# Mutating a nanobody against a DUF4259 domain-containing protein

The surface covered by the nanobody was a patch of helices and loops on a bacterial DUF4259 domain-containing protein, rich in acidic side chains with a few hydrophobic ones among them. All structures and binding effects described here were computed, not measured.

Target sequence: MGAWGTGNFENDEACDWLYEFGEQPTRGFLEKTLDAVYEDEYLESNIAVEVLAAIETIALIMGNSKENPPGLEDIDIDFETIKNSFDKALFDKAIKSINRILDKNDNELYELWEGDEDWENVVLDLRKRINELMNQN

Starting nanobody: DVQLVESGGGVVQPGGSLRLSCVASGYSISRSSSGWYRQAPGKEREKVAHISLSGETYYADSAKGRFTISRDESKNTVYLQMNSLRPEDTAAYYCRAAFLVDLGPYWGQGTLVTVSS

A model of the two together, with the target as the first chain:
Amino acid sequence: MGAWGTGNFENDEACDWLYEFGEQPTRGFLEKTLDAVYEDEYLESNIAVEVLAAIETIALIMGNSKENPPGLEDIDIDFETIKNSFDKALFDKAIKSINRILDKNDNELYELWEGDEDWENVVLDLRKRINELMNQN
Amino acid sequence: DVQLVESGGGVVQPGGSLRLSCVASGYSISRSSSGWYRQAPGKEREKVAHISLSGETYYADSAKGRFTISRDESKNTVYLQMNSLRPEDTAAYYCRAAFLVDLGPYWGQGTLVTVSS
């Protein structure tokens, strides 16, 4: 079972990431995921997918998600505690990570989607939602 | 069943050449991004080269100008041509594949390259 749509949780890698996050649901886990986007010159698709999943999770925790991740109801996450740790620095990092994923250069996930506009629009919409959260705080 | 099998490793003197092969089965390499990684004893695995679906290639700084990644879709095989080999190129070399249906990644079992005087 692999990817079944263009959504940030419509693939097995994102769902596996969510399970791992559920075992240690902290701001630190989210930031570590986002930081991986800059570890290498070539952005591997599995890293990009996990980063998108983490950012959608930030949006979900803030009440601004457009996805219903499979299995989220089975994970015991204290959203209010984690939400209180979120700040502009986290949102800035998320925006920078999204911009890297939208850059076609040295980007495996972008290449695998072969310029699919539906996928690109999903990622652009996520960026818009994070910008909205950042401007409200 | 997705399977990647590397071959072509061996012992070679500095300045020599080797050609590594990665034969894929269970999928078509025309639908995947393919790459070569290596791991020296006691070191972390590092990227060496990638080739995208469109045939665009990418190289680590340590490989630029010496190594060439390529593929032959008719043989479902990805290659790494390694020229001007150096002792620091000594490592186990692994083939990696990623594709949209299953993002990842698949790994071969590796082939050993030893560069020594």
């Amino acid at each position: 079972m692999g990817a079944w749509g263009t959504g940030n949780f419509e693939n097995d890698e994102a769902c596996d990431w969510l399970y791992e996050f559920g075992e240690q649901p902290t701001r630190g886990f989210l930031e570590k995921t986002l930081d991986a986007v800059y570890e290498d010159e070539y952005l591997e698709s599995n890293i990009a997918v996990e980063v998108l999943a983490a950012i959608e999770t930030i949006a979900l925790i803030m009440g601004n998600s457009k996805e219903n991740p499979p299995g989220l109801e089975d994970i015991d996450i204290d959203f209010e505690t984690i939400k209180n740790s979120f700040d502009k620095a986290l949102f800035d990092k998320a925006i920078k990570s999204i911009n890297r994923i939208l850059d076609k250069n040295d980007n495996e996930l972008y290449e695998l989607w072969e310029g699919d506009e539906d996928w690109e629009n999903v990622v652009l919409d996520l960026r818009k939602r994070i910008n909205e959260l950042m401007n409200q705080n | 069943d997705v399977q990647l099998v590397e071959s072509g490793g061996g012992v070679v003197q500095p300045g020599g050449s080797l050609r590594l092969s990665c034969v894929a089965s269970g999928y078509s390499i025309s639908r995947s991004s393919s790459g070569w990684y290596r791991q020296a004893p006691g070191k972390e695995r590092e990227k060496v080269a990638h080739i995208s679906l469109s045939g665009e290639t990418y190289y680590a700084d340590s490989a630029k100008g010496r190594f060439t990644i390529s593929r032959d879709e008719s043989k479902n095989t990805v290659y790494l041509q390694m020229n001007s080999l150096r002792p620091e190129d000594t490592a186990a070399y692994y083939c990696r594949a990623a594709f949209l249906v299953d993002l990842g990644p698949y790994w071969g079992q590796g082939t050993l390259v030893t560069v020594s005087s």

Numbering is sequential along each chain and follows no antibody scheme. In each round, a script mutated the reference, meaning the best design so far. Mutated residues always belong to the binder.

## Round 1: S33T

S33, in CDR1, hydrogen-bonded to target E108 and rested against it. Introducing S33T was predicted to leave binding intact. Threonine kept both contacts and also reached target L112, suggesting that the hydroxyl tolerated a neighbouring methyl. The starting design remained the reference.

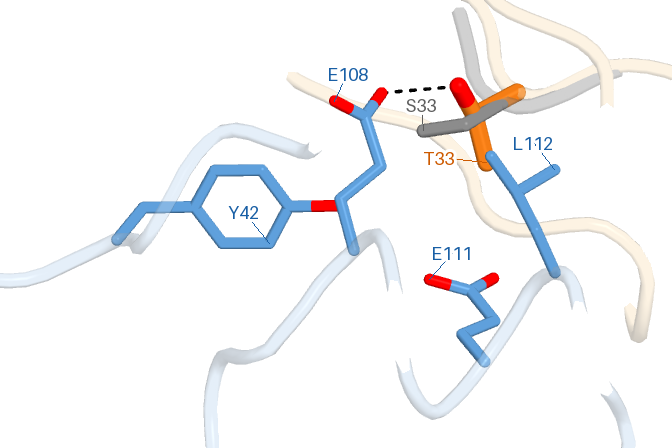
S33T is shown with target E108 and L112, with old side chains gray, new ones orange and target residues blue throughout the close-ups. Throughout, dashed lines are the polar contacts of just the one model drawn; only those that persist from model to model count as bonds in the text.

## Round 2: V101P

V101, in CDR3, made backbone hydrogen bonds with target G2 and A3. The V101P variant was expected to bind about as strongly. Proline, which lacks an amide hydrogen, only grazed A3, so those bonds appeared dispensable. It was not adopted.

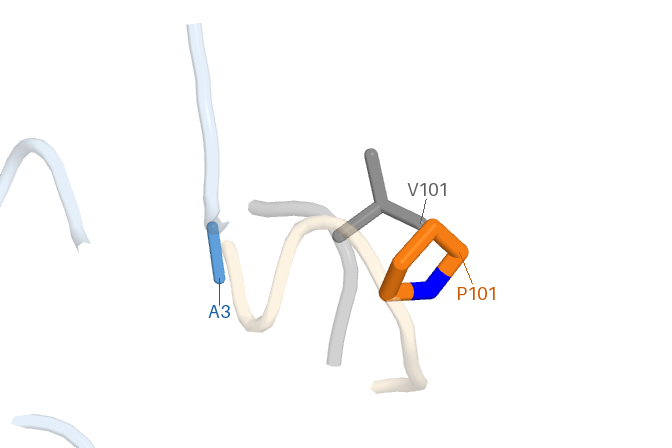
V101P is shown with target A3.

## Round 3: H50V

H50, in CDR2, lay against target Y42. For the H50V variant, predicted affinity improved. Valine touched the same residue, so the contacts alone did not explain the gain, though a compact nonpolar group may suit the ring better than imidazole. This became the reference.

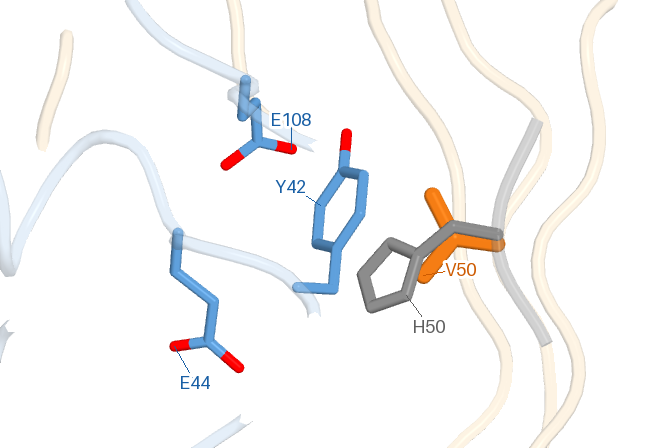
H50V is shown with target Y42, E44 and E108.

## Round 4: G104A

G104, in CDR3, skimmed target E13 and N46. Introducing G104A left modelled binding essentially unchanged. The methyl settled against E13, while binder R96 lost its salt bridge to target E44, perhaps an even trade. Glycine was retained.

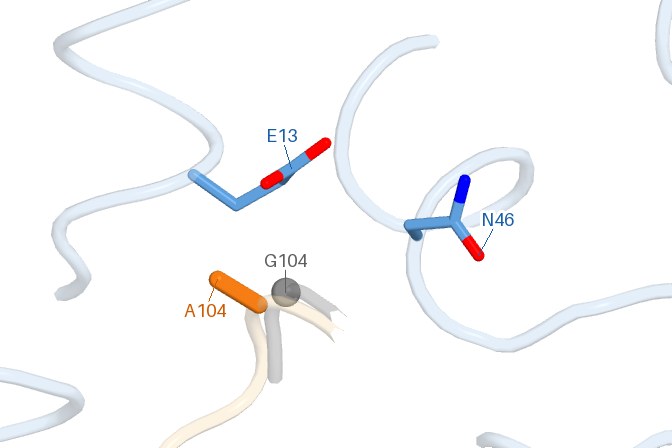
G104A is shown with target E13 and N46.

## Round 5: S52R and S54D

Both CDR2 serines hydrogen-bonded to target E111. The S52R/S54D variant was predicted to bind far less strongly. R52 formed a salt bridge with E111 and met target Y42, but D54 placed a negative charge beside E111. Repulsion or crowding may have outweighed the bridge, and the pair was dropped.

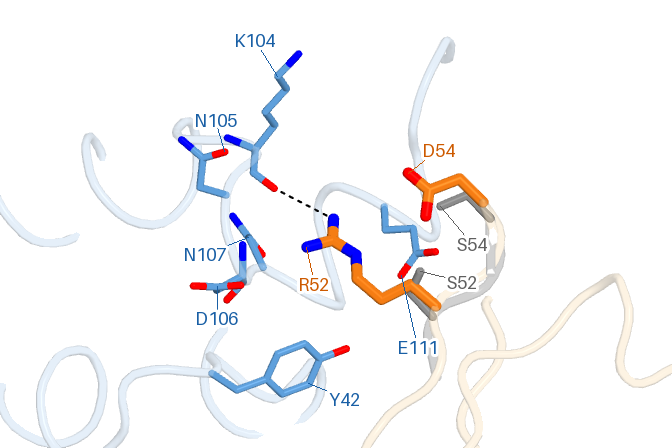
S52R and S54D are shown with target Y42, D106 and E111.

## Round 6: S54Y and L100V

S54 hydrogen-bonded to target E111, and L100, in CDR3, contacted target L112 and W113. For the S54Y/L100V variant, computed affinity declined. Y54 traded its bonds to E111 for packing there and a bond to target E114, V100 lost W113, and binder E56 approached the like-charged E111. The causes could not be separated, and neither mutation was kept.

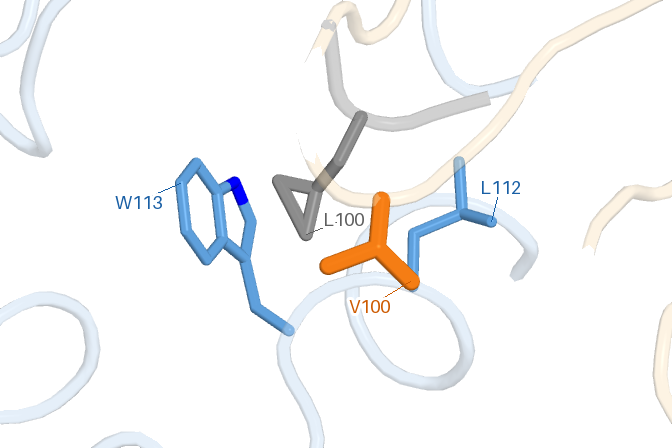
L100V is shown with target L112 and W113.

## Round 7: S33W and D102G

S33 bonded to target E108, while D102, in CDR3, brushed target A3. Introducing S33W with D102G was predicted to lower binding sharply. No reliable complex emerged; tryptophan may have been too bulky, or glycine may have loosened the loop. Both were discarded.

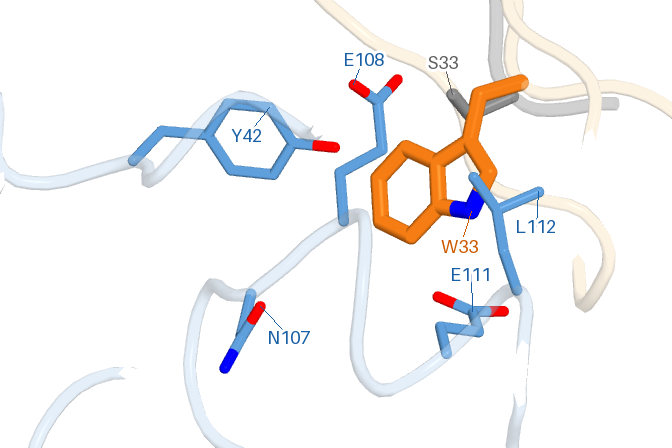
S33W is shown with target Y42, E108 and L112.

## Round 8: R96K

R96, in CDR3, formed salt bridges with target E44 and E108 and a hydrogen bond to target N46. The R96K variant was expected to bind less strongly. Lysine kept only the E44 bridge, suggesting that charge alone could not replace a guanidinium able to engage several partners. Arginine stayed.

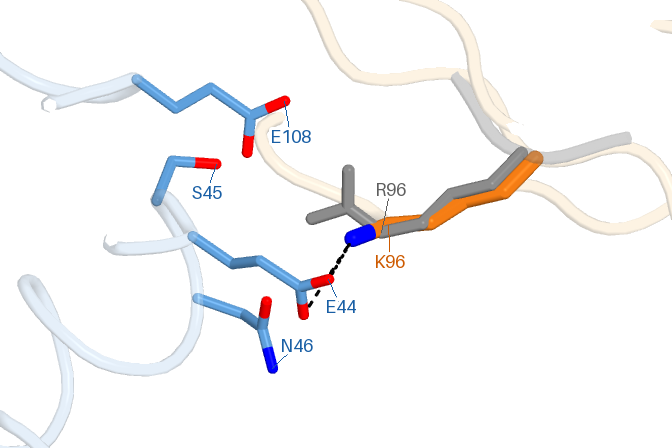
R96K is shown with target E44, N46 and E108.

## Round 9: S33V and R96N

S33 and R96 both engaged target E108, with R96 also reaching target E44 and N46. For the S33V/R96N variant, predicted affinity fell steeply. The binder could not be placed with confidence, plausibly because E108 had lost both a hydroxyl and a positive partner. The reference stood.

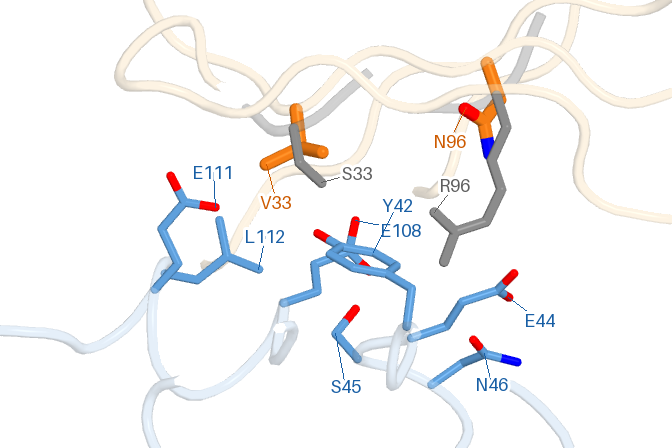
S33V and R96N are shown with target E44, N46 and E108.

## Round 10: S54A and F99L

S54 bonded to target E111 through side chain and backbone, and F99, in CDR3, lay at the edge of target L112. Introducing S54A with F99L was predicted to preserve binding. A54 kept the backbone bond and L99 remained peripheral, so neither hydroxyl nor ring seemed essential. The pair was not retained.

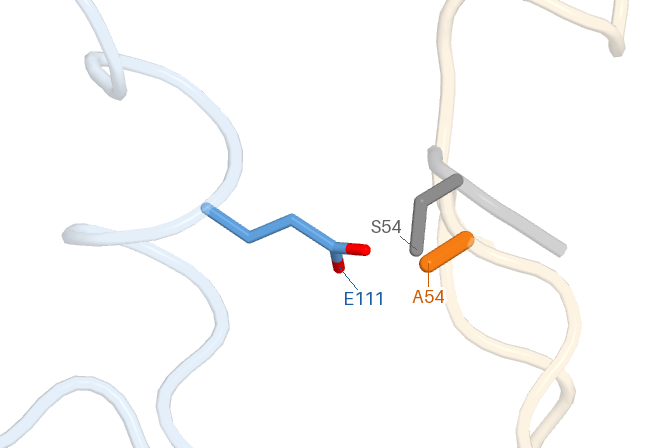
S54A is shown with target E111.

## Round 11: L53Y and D102L

L53, in CDR2, rested on target E111 and E114, and D102 grazed target A3. The L53Y/D102L variant was expected to bind much less strongly. Without a dependable model of the complex, the loss could not be assigned to either mutation. Both were set aside.

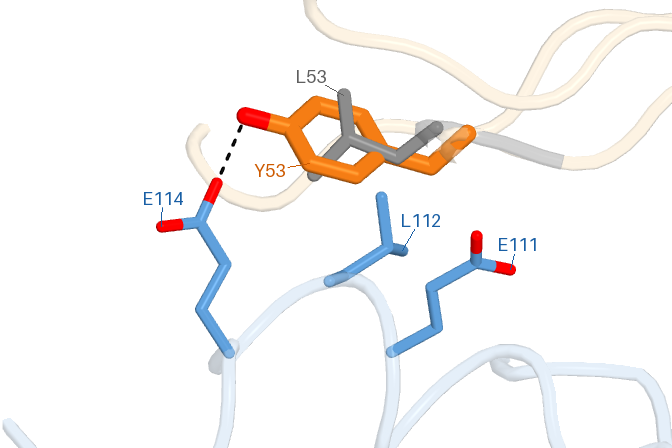
L53Y is shown with target E111, L112 and E114.

## Round 12: L53V and P105F

L53 spanned target E111 and E114, and P105, in CDR3, contacted target N46. For the L53V/P105F variant, modelled affinity declined. V53 reached only E111, while F105 added target S45 and binder L103 lost target V49. The ring may have displaced CDR3, though its effect was not isolated. The reference was unchanged.

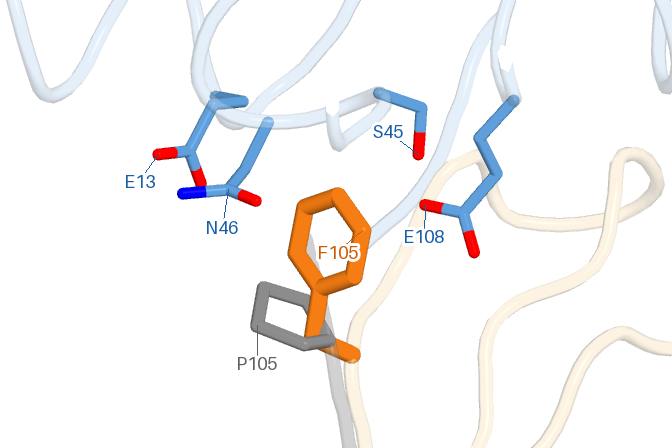
P105F is shown with target S45 and N46.

## Round 13: L53N and A98Y

L53 lay on target E111 and E114, while A98, in CDR3, lightly touched target S45, E108 and L112. Introducing L53N with A98Y was predicted to weaken binding greatly. No convincing arrangement was found; tyrosine may not have fitted alanine's space, although asparagine could have contributed. Neither was kept.

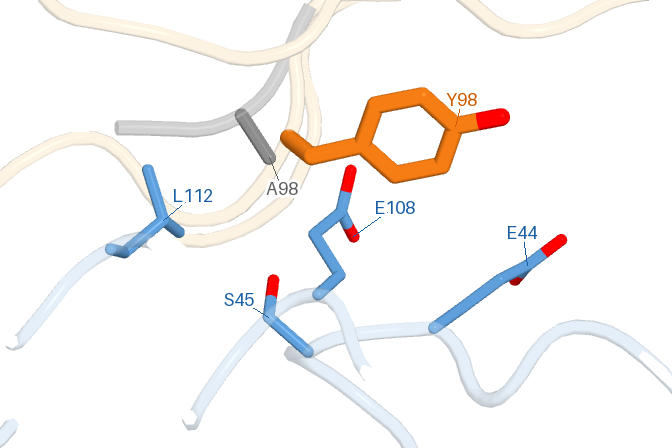
A98Y, laid onto the earlier design's pose, is shown with target S45, E108 and L112.

## Round 14: E56K and P105I

E56, in CDR2, had no stable target partner, and P105 touched target N46. The E56K/P105I variant was predicted to bind far more strongly. K56 formed a salt bridge with target D106, binder Y58 hydrogen-bonded to the same aspartate, and I105 stayed on N46. Reversing a charge beside an acidic surface was a plausible cause, though neither mutation was tested alone. Both entered the reference.

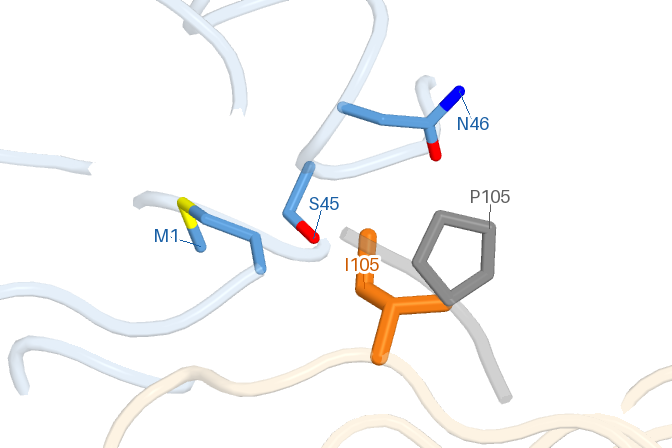
P105I is shown with target S45 and N46.

## Round 15: S33R and G104A

S33 now hydrogen-bonded to target Y42 and E108, and G104 skimmed target G2. For the S33R/G104A variant, computed affinity dropped sharply, and no trustworthy complex formed. Since G104A had been neutral on an earlier reference, arginine was the likelier cause, perhaps too large despite its complementary charge. The pair was rejected.

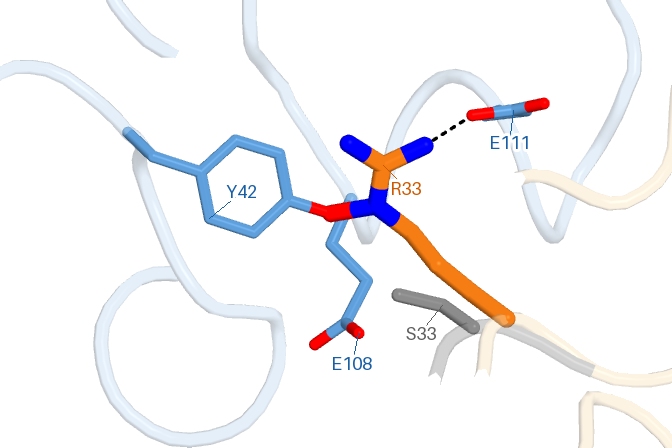
S33R is shown with target Y42, E108 and E111.

## Round 16: L53Y and L100A

L53 now rested on target E111 and bonded to it through the backbone, while L100 touched target E114. Introducing L53Y with L100A was predicted to raise binding. Y53 covered both glutamates and hydrogen-bonded to E114, and A100 contacted target L112 and E114. The contrast with round 11 could reflect the absence of D102L, room made by alanine, or the newer background. This became the reference.

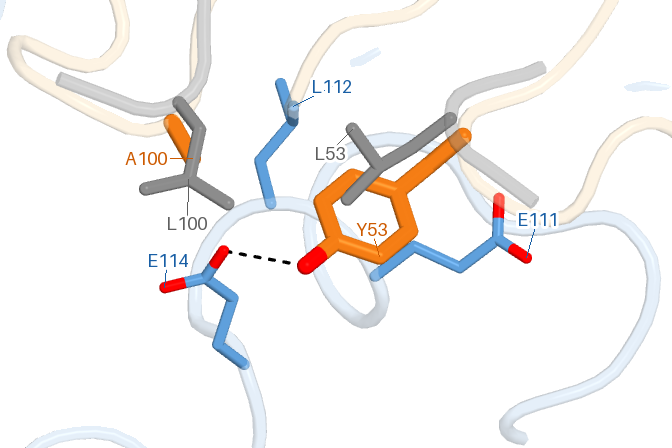
L53Y and L100A are shown with target E111, L112 and E114.

## Round 17: R96E and D102I

R96 contacted target E44, N46 and E108, and D102 now shared a backbone hydrogen bond with target A3. The R96E/D102I variant was expected to bind far less strongly. Its placement was unresolved. A glutamate between two target glutamates would probably be repelled, although D102I may also have mattered. Both were discarded.

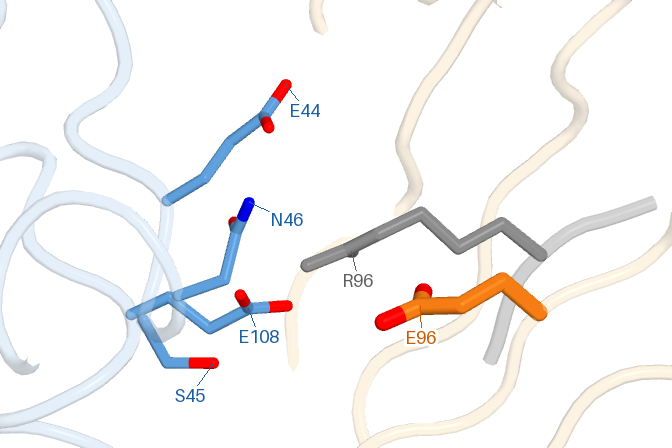
R96E is shown with target E44, N46 and E108.

## Round 18: S32R

S32, in CDR1, made only a glancing contact with target L112. For the S32R variant, predicted affinity declined steeply. Arginine found no lasting partner, and binder R31 and Y53 both lost hold of target E114, suggesting that its bulk disturbed the neighbouring loops. Serine was retained.

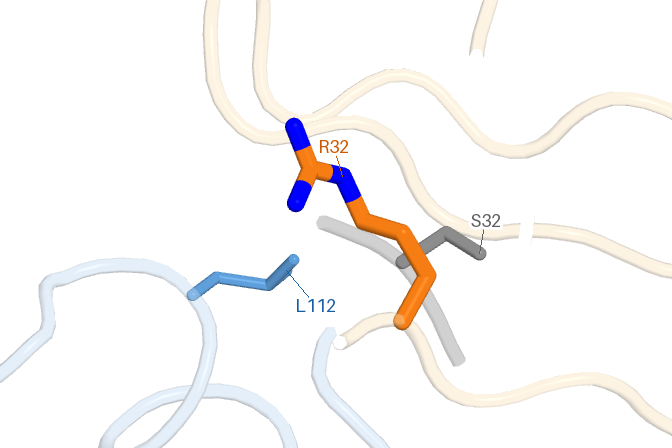
S32R is shown with target L112.

## The resulting design

The best design came from round 16 and carried H50V, L53Y, E56K, L100A and P105I. Its interface was modelled with confidence, and its predicted binding far exceeded that of the start.

Final nanobody: DVQLVESGGGVVQPGGSLRLSCVASGYSISRSSSGWYRQAPGKEREKVAVISYSGKTYYADSAKGRFTISRDESKNTVYLQMNSLRPEDTAAYYCRAAFAVDLGIYWGQGTLVTVSS

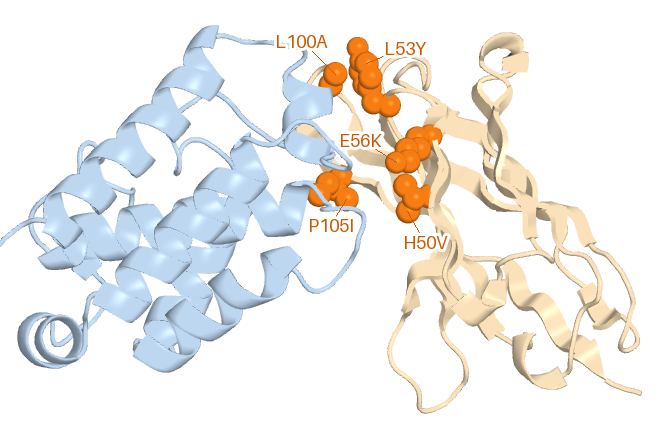
The whole final complex is shown with the target pale blue, the binder pale orange and side chains differing from the start as orange spheres.

## What the target wanted

The predictions favored well-placed positive charges and hydrogen-bond donors. Binder R96 served target E108 and N46, where lysine did less well. K56 and Y58 engaged target D106, and R31 and Y53 held target E114. Framework K47 and Y37, never varied, met target E44, with K47 also bridging to target D40.

Binder position 33 suited a small hydroxyl side chain facing target E108, and position 50 a compact nonpolar one against target Y42. In CDR3, A100 and L103 covered target L112, L103 also reached target W113, and I105 rested on target N46.

The predictions disfavored arginine at binder position 32 and, on the evidence of paired mutations, bulk at 33 or 98 and acids at 54 or 96. Every variant replacing binder D102 also fared poorly, though always alongside another mutation. Even on this acidic surface, positive charge appeared useful only where it had both room and a partner.